The target is an aspartyl-phosphate phosphatase of the Spo0E family, from an unclassified Paenibacillus. Its sequence, possibly one domain of the protein: MIPLFIVLEEERQKLNELGRNSLEQGIPIFQNDALQAQSRKVDELVIQIQRRPRNSNGIAIVVSKCN

The starting design, a 78-residue minibinder: SGGEETIEVDVDSESDDDDEDLSNAKVLVVPKDENGKVIDFMSLPNANTLREAKREGRAIAKEAGAVRFTLNIKRLDG

This is the structural model for those sequences.
């Protein structure tokens, strides 16, 4: 399997491209669904690499405070 | 609607510490060159305060050779 750092680098590059394209096209970045979905994917990888505390089936356990 | 803001920061400025809570916010950083051209686009998932967001954003901007960066913040009110 591909190491997590390599996966993170790949997904970060996609986020960079989506974000820069959104700004160039004048699409508001928080209203660009594809950009926001990619950003969440990158965030999950960053959190996994830092070995954040988690429960039995919950990665990113602290997500509950987003409500 | 609601809860979006953009903060422009000069890489060389000494920013006062600000404990504004960002733990329930999405934070995106956009470094720019001296012409205002966007040279990177990144997310700051571990920044829980404005102070942390500025610190991380400044480090990213310096690595990219930027003179300025924006913090694009949206609070996740549910």
């Amino acid at each position: 399997m591909i190491p997590l750092f390599i996966v993170l680098e790949e997904e970060r590059q996609k986020l960079n491209e989506l974000g820069r394209n959104s700004l160039e096209q004048g699409i508001p970045i928080f209203q660009n669904d594809a950009l926001q979905a990619q950003s969440r994917k990158v965030d999950e990888l960053v959190i996994q690499i830092q070995r954040r505390p988690r429960n039995s089936n919950g990665i990113a356990i602290v997500v509950s405070k987003c409500n | 609607s609601g809860g979006e803001e953009t903060i422009e920061v000069d890489v060389d400025s000494e920013s006062d510490d600000d404990d504004e809570d960002l733990s329930n916010a999405k934070v995106l950083v956009v470094p720019k060159d001296e012409n205002g051209k966007v040279i990177d686009f990144m997310s700051l998932p571990n920044a829980n305060t404005l102070r942390e967001a500025k610190r991380e954003g400044r480090a990213i901007a310096k690595e990219a050779g930027a003179v300025r960066f924006t913090l694009n913040i949206k609070r996740l009110d549910g």

The site is helical. Target Leu15, Leu23, Ile29, Phe30 and Leu35 offer a hydrophobic surface, alongside polar residues such as Asn16, Ser39, Asp43 and Gln50. The binder meets them with its strands and with a loop that includes Val38 through Asn46. All structures and binding effects here are computed, not measured, and may be mistaken.

## Mutant 1: N72H

Q: What does N72H, in the binder's third strand, do to the starting design?

A: Predicted binding is essentially unchanged. Histidine rests against target Ile29 and Phe30 just as asparagine does, and binder Pro45 picks up a contact with target Ile47. The starting design stays.

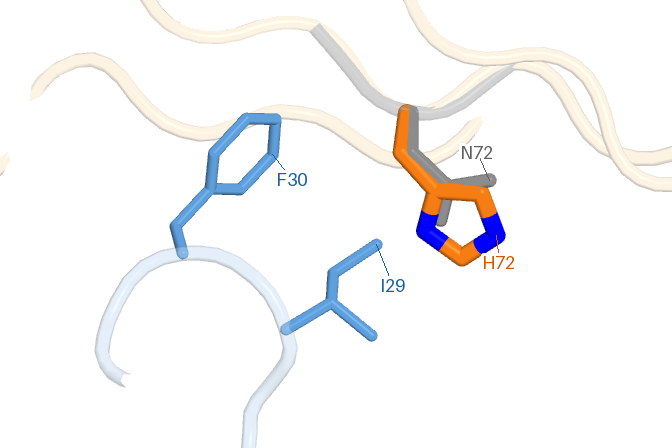
N72H beside target Ile29 and Phe30, with the old binder laid onto the new pose, the old side chain gray, the new one orange and target residues blue. Here and below, any dashes link polar atoms that lie close in one sampled model; the text goes by what most predictions agree on, which may be fewer bonds.

## Mutant 2: I73L and K74I

Q: How do I73L and K74I, further along that strand, fare?

A: They bring a large predicted loss and are dropped. Binder Lys74 originally lies against target Phe30, which Ile73 only grazes. The mutant cannot be placed reliably on the target, so its contacts cannot tell us which substitution is responsible.

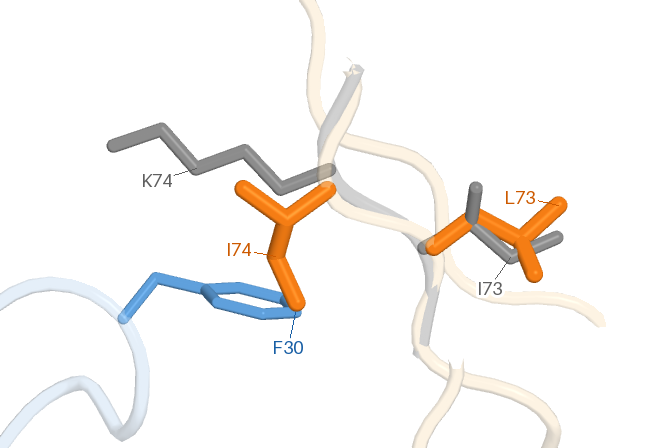
K74I and I73L near target Phe30, with the mutant laid onto the earlier design's pose.

## Mutant 3: N72F and R75F

Q: What about two phenylalanines in the third strand, N72F and R75F?

A: The calculation is indifferent, and neither is kept. Binder Phe72 meets the same target Ile29 and Phe30, while position 75 has no lasting contact before or after. Elsewhere, binder Leu28 loses target Ile29 and binder Val38 loses target Leu23, which may offset any benefit from the ring.

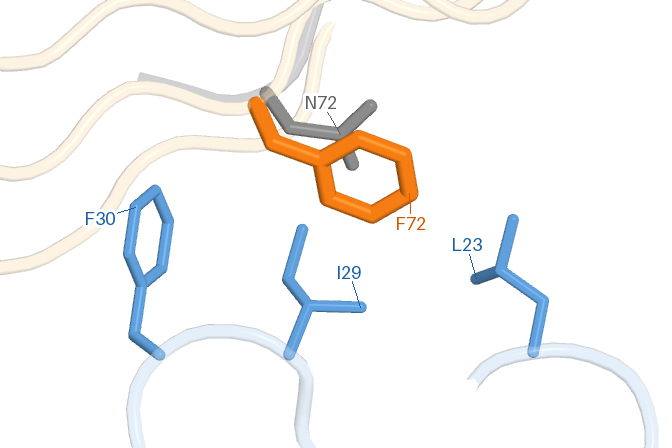
N72F with target Leu23, Ile29 and Phe30.

## Mutant 4: V38K

Q: What happens when V38K puts a lysine in the binder's loop?

A: It is predicted to weaken binding sharply, so valine stays. Binder Val38 sits against target Arg20 and Leu23, whereas the mutant has no dependable pose. A positive charge plausibly suits neither the positive arginine nor the oily leucine.

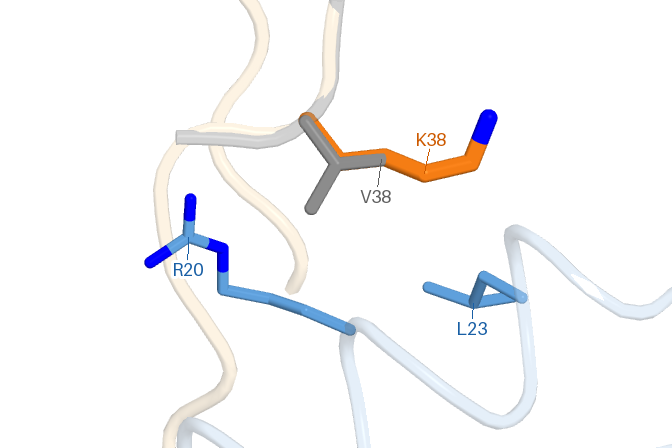
V38K near target Arg20 and Leu23, with the mutant laid onto the earlier design's pose.

## Mutant 5: L28F and D40Q

Q: What comes of L28F in the second strand, with D40Q in the loop?

A: The pair is expected to enhance affinity and becomes the best design so far. Binder Leu28 touches target Ile29 and Phe30; the larger Phe28 spans Phe30, Gln36 and Ser39. Binder Gln40 gives up aspartate's hydrogen bond to target Asn16 and only brushes Asn16 and Arg20, but the backbone of binder Phe41 now bonds to Asn16. Either the ring's reach or the new hydrogen bond could contribute.

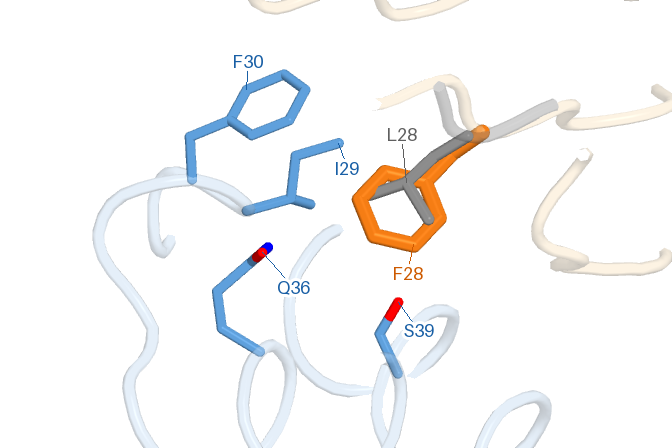
L28F with target Ile29, Phe30, Gln36 and Ser39.

## Mutant 6: N46L and N72H

Q: How does this design respond to N46L in the loop, plus N72H?

A: The result is a predicted gain, and both are carried forward. Binder Asn46 hydrogen-bonds to target Gln50, while leucine lies against both Gln50 and the hydrophobic target Val46. Binder His72 keeps target Ile29 and Phe30, and binder Phe28 adds Ile29. Since N72H alone is neutral in the starting design, leucine's nonpolar contact is the likelier cause.

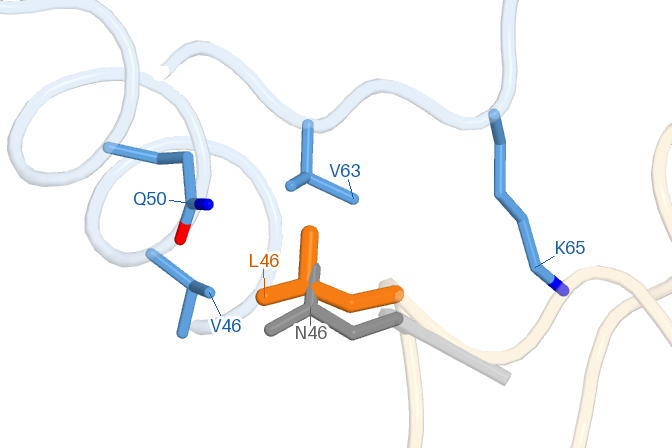
N46L with target Val46, Gln50, Val63 and Lys65.

## Mutant 7: L22Y and L46V

Q: What do the loop substitutions L22Y and L46V do?

A: They are strongly disfavored by the calculation and are discarded. The backbone of binder Leu22 hydrogen-bonds to target Lys65, but Tyr22 holds no stable contact. Valine at binder position 46 loses target Val46 and Gln50, perhaps because it is too short. Either loss could matter.

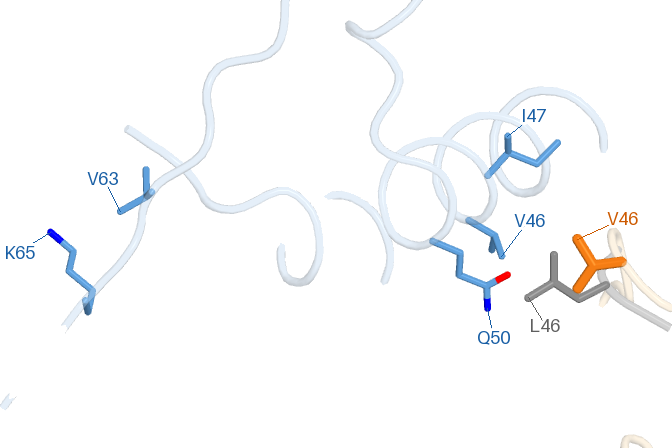
Binder L46V with target Val46, Ile47, Gln50, Val63 and Lys65.

## Mutant 8: S23H and F28L

Q: What if S23H, in a loop, accompanies a return to leucine with F28L?

A: This is expected to reduce affinity, so the best design so far stands. Binder Leu28 retains target Phe30 but loses the ring's contacts with Ile29, Gln36 and Ser39. Binder position 23 merely trades a glancing touch of target Lys65 for one of Val63. The smaller footprint at 28 seems the likelier cause, though this pair cannot prove it.

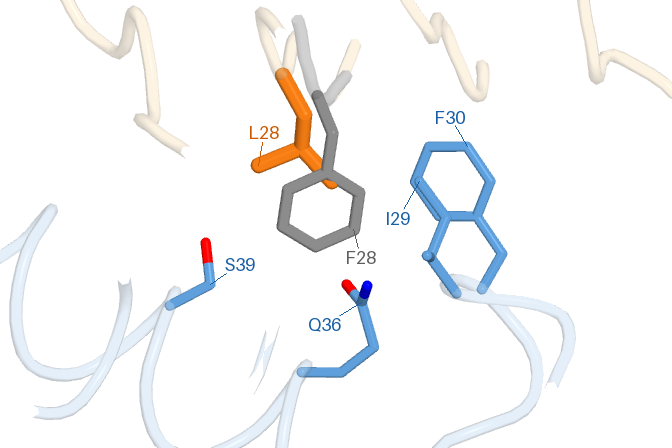
F28L with target Ile29, Phe30, Gln36 and Ser39.

## Mutant 9: E4L and H72M

Q: How do E4L and H72M, in the first and third strands, compare?

A: They give a predicted loss and are left behind. Binder Leu4 contacts target Phe30 as glutamate does. Binder Met72 keeps target Ile29 but exchanges Phe30 for Leu23, and binder Phe28 gains target Leu35. Leaving Phe30 may be costly, but the two substitutions are not separated.

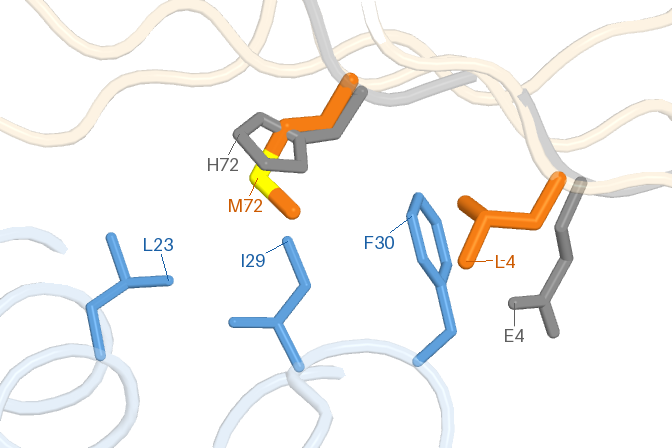
H72M and E4L with target Leu23, Ile29 and Phe30.

## Mutant 10: G2P

Q: What is the effect of G2P, near the binder's N-terminus?

A: It is predicted to strengthen binding and joins the best design so far. Neither glycine nor proline touches the target consistently, so contacts do not explain the result. Proline might help by stiffening the end of the chain.

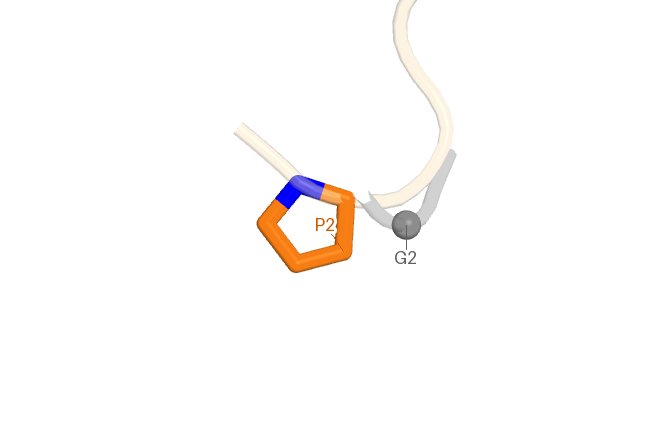
G2P, with no target residue close enough to be drawn.

## Mutant 11: F41T and A47D

Q: What follows from the polar loop substitutions F41T and A47D?

A: A large predicted loss follows, and neither is kept. Binder Phe41 nestles among target Leu15, Gly19, Leu23, Ile29 and Leu35; threonine keeps only Gly19 and the backbone bond to Asn16. Binder Asp47 loses alanine's backbone bond to target Lys65. The pose shifts, and binder Met42 and Pro45 lose contacts while Phe28 and Val38 gain some. Vacating the hydrophobic patch probably hurts, though A47D may share the blame.

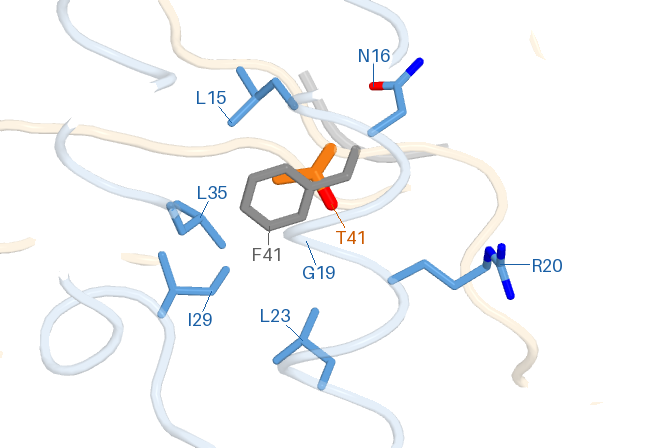
F41T with target Leu15, Asn16, Gly19, Arg20, Leu23, Ile29 and Leu35.

## Mutant 12: F41H and L46Y

Q: How does the loop take two polar rings, F41H and L46Y?

A: The pair is expected to reduce affinity greatly and is dropped. Binder His41 keeps target Gly19, Leu23 and the backbone bond to Asn16, but loses Leu15, Ile29 and Leu35. Binder Tyr46 holds target Val46 without Gln50. The binder moves, bringing its Phe28 against target Leu15 and Leu35. Histidine may be too small and polar here, although tyrosine could also contribute.

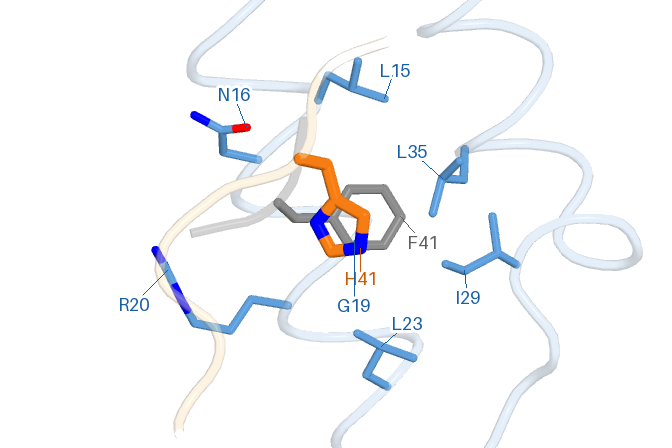
F41H with target Leu15, Asn16, Gly19, Arg20, Leu23, Ile29 and Leu35.

## Mutant 13: N48E

Q: What does a negative charge in the loop, N48E, do?

A: Predicted affinity stays about level, so binder Asn48 remains. Asparagine skims target Lys65, whereas glutamate forms a salt bridge with target Arg51. Binder Val38 also gains target Arg20. The bridge may only repay the cost of drawing its charges out of water.

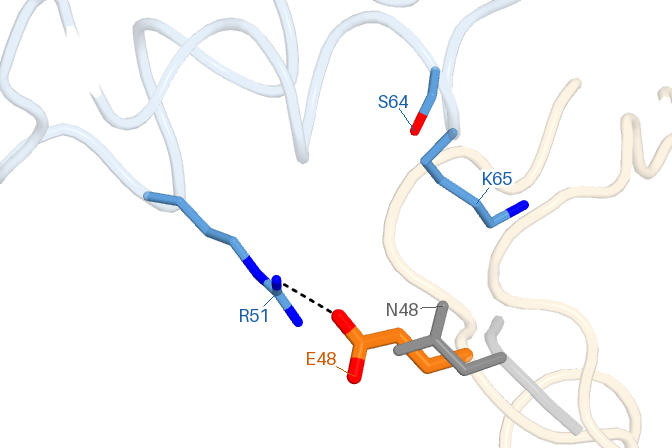
N48E with target Arg51, Ser64 and Lys65.

## Mutant 14: F28L

Q: What does F28L do by itself?

A: It is disfavored by the calculation, and Phe28 stays. Leucine reaches target Ile29 and Phe30 but not Gln36 or Ser39, while binder Val38 gains target Arg20. This isolates the preference for phenylalanine and suggests that its wider reach matters.

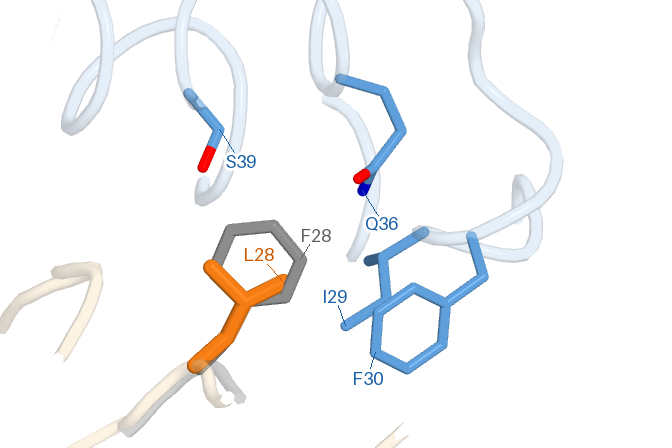
F28L beside target Ile29, Phe30, Gln36 and Ser39.

## Mutant 15: F28M and N48L

Q: What about methionine in the second strand, F28M, with N48L in the loop?

A: They are predicted to weaken binding and are not adopted. Binder Met28 contacts only target Phe30, and Leu48 loses asparagine's faint touch of target Lys65. Binder Val38 again gains target Arg20. A flexible chain seems a poor stand-in for a flat ring, though N48L may play a part.

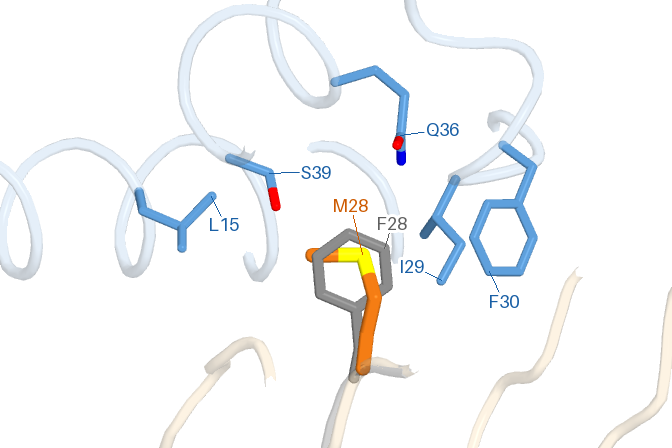
F28M with target Leu15, Ile29, Phe30, Gln36 and Ser39.

## Mutant 16: A25L and F41E

Q: How do A25L in the second strand and F41E in the loop fare?

A: The predicted loss is large, and both are rejected. Binder Ala25 only grazes target Lys65, while Phe41 covers the hydrophobic patch. With no trustworthy pose for the mutant, we can only infer that a charge among those leucines is costly. The added bulk at 25 is not ruled out.

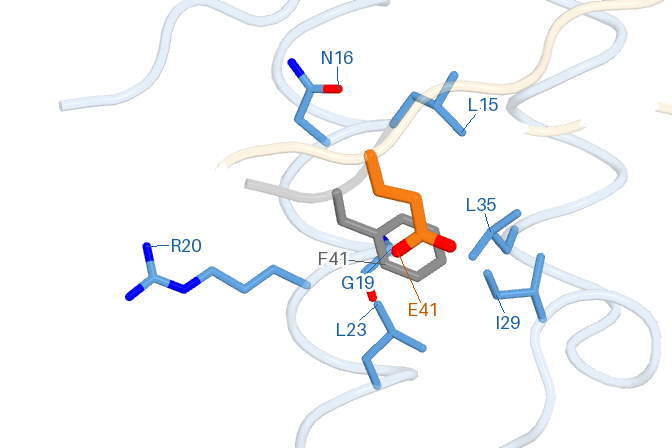
F41E with target Leu15, Asn16, Gly19, Arg20, Leu23, Ile29 and Leu35.

## Mutant 17: F28I

Q: What happens with isoleucine in the second strand, F28I?

A: It is strongly disfavored by the calculation and is set aside. Like leucine, it keeps target Ile29 and Phe30 and loses Gln36 and Ser39. Binder Leu46 also parts from target Val46. Branching next to the backbone may disturb the fit, which could explain the steeper loss.

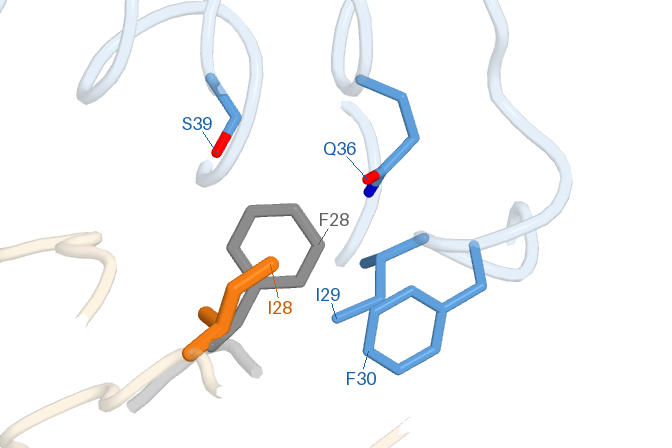
F28I with target Ile29, Phe30, Gln36 and Ser39.

## Mutant 18: L22D

Q: What does the loop substitution L22D do?

A: It is expected to reduce affinity, so leucine stays. Although its charge could attract target Lys65, aspartate makes no persistent contact, and leucine's backbone bond to that lysine disappears. Binder Met42 loses target Arg12 as binder Val38 gains target Arg20. Leucine may help position this loop, which would also fit the bond's loss with tyrosine.

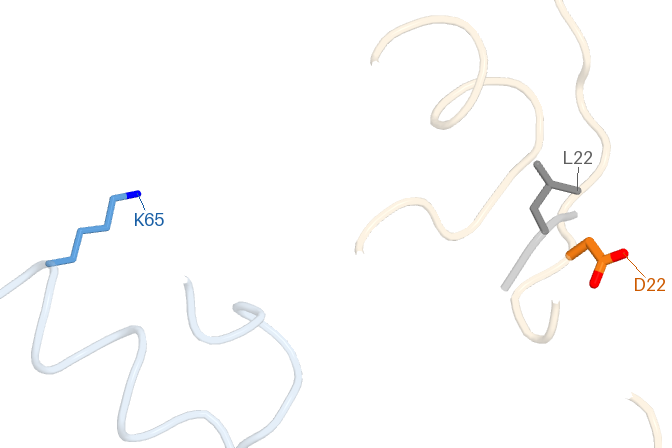
L22D with target Lys65.

## What this target wants

The best design overall is mutant 10, which carries G2P, L28F, D40Q, N46L and N72H and shows a large predicted gain over the start.

Its sequence: SPGEETIEVDVDSESDDDDEDLSNAKVFVVPKDENGKVIQFMSLPLANTLREAKREGRAIAKEAGAVRFTLHIKRLDG

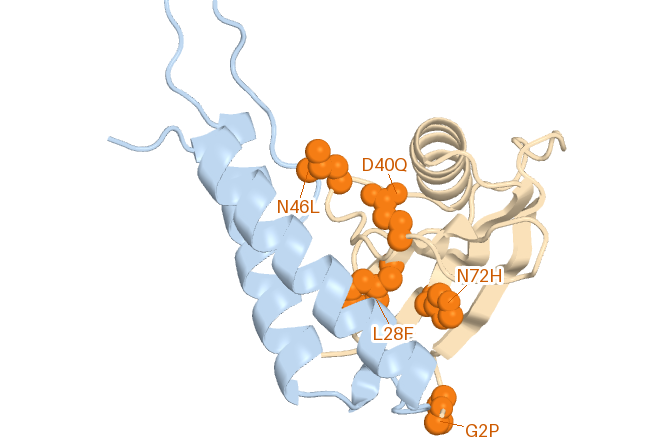
The whole final complex, with the target pale blue, the binder pale orange and side chains that differ from the start as orange spheres.

The predictions favor phenylalanine at binder positions 28 and 41. Phe28 spans target Ile29, Phe30, Gln36 and Ser39, and outperforms leucine and isoleucine in direct comparisons. Phe41 covers target Leu15, Gly19, Leu23, Ile29 and Leu35, although its replacements are only tested in pairs. Leucine appears to suit binder position 46, against target Val46 and Gln50, and valine suits position 38, beside target Leu23.

Around these, the favored design keeps binder Glu4, Lys26, His72 and Lys74 against target Phe30, with some tolerance for other side chains at 72. Binder Lys26 also bonds to target Ser39 and Asp43, and the backbones of binder Leu22 and Ala47 bond to target Lys65. Binder Pro2 is favored for reasons the contacts do not reveal.

The predictions argue against smaller aliphatic residues at binder position 28, lysine at 38, aspartate at 22 and, less directly, polar residues at 41 and changes at 73 and 74. A new salt bridge, as at position 48, does not by itself ensure a predicted gain.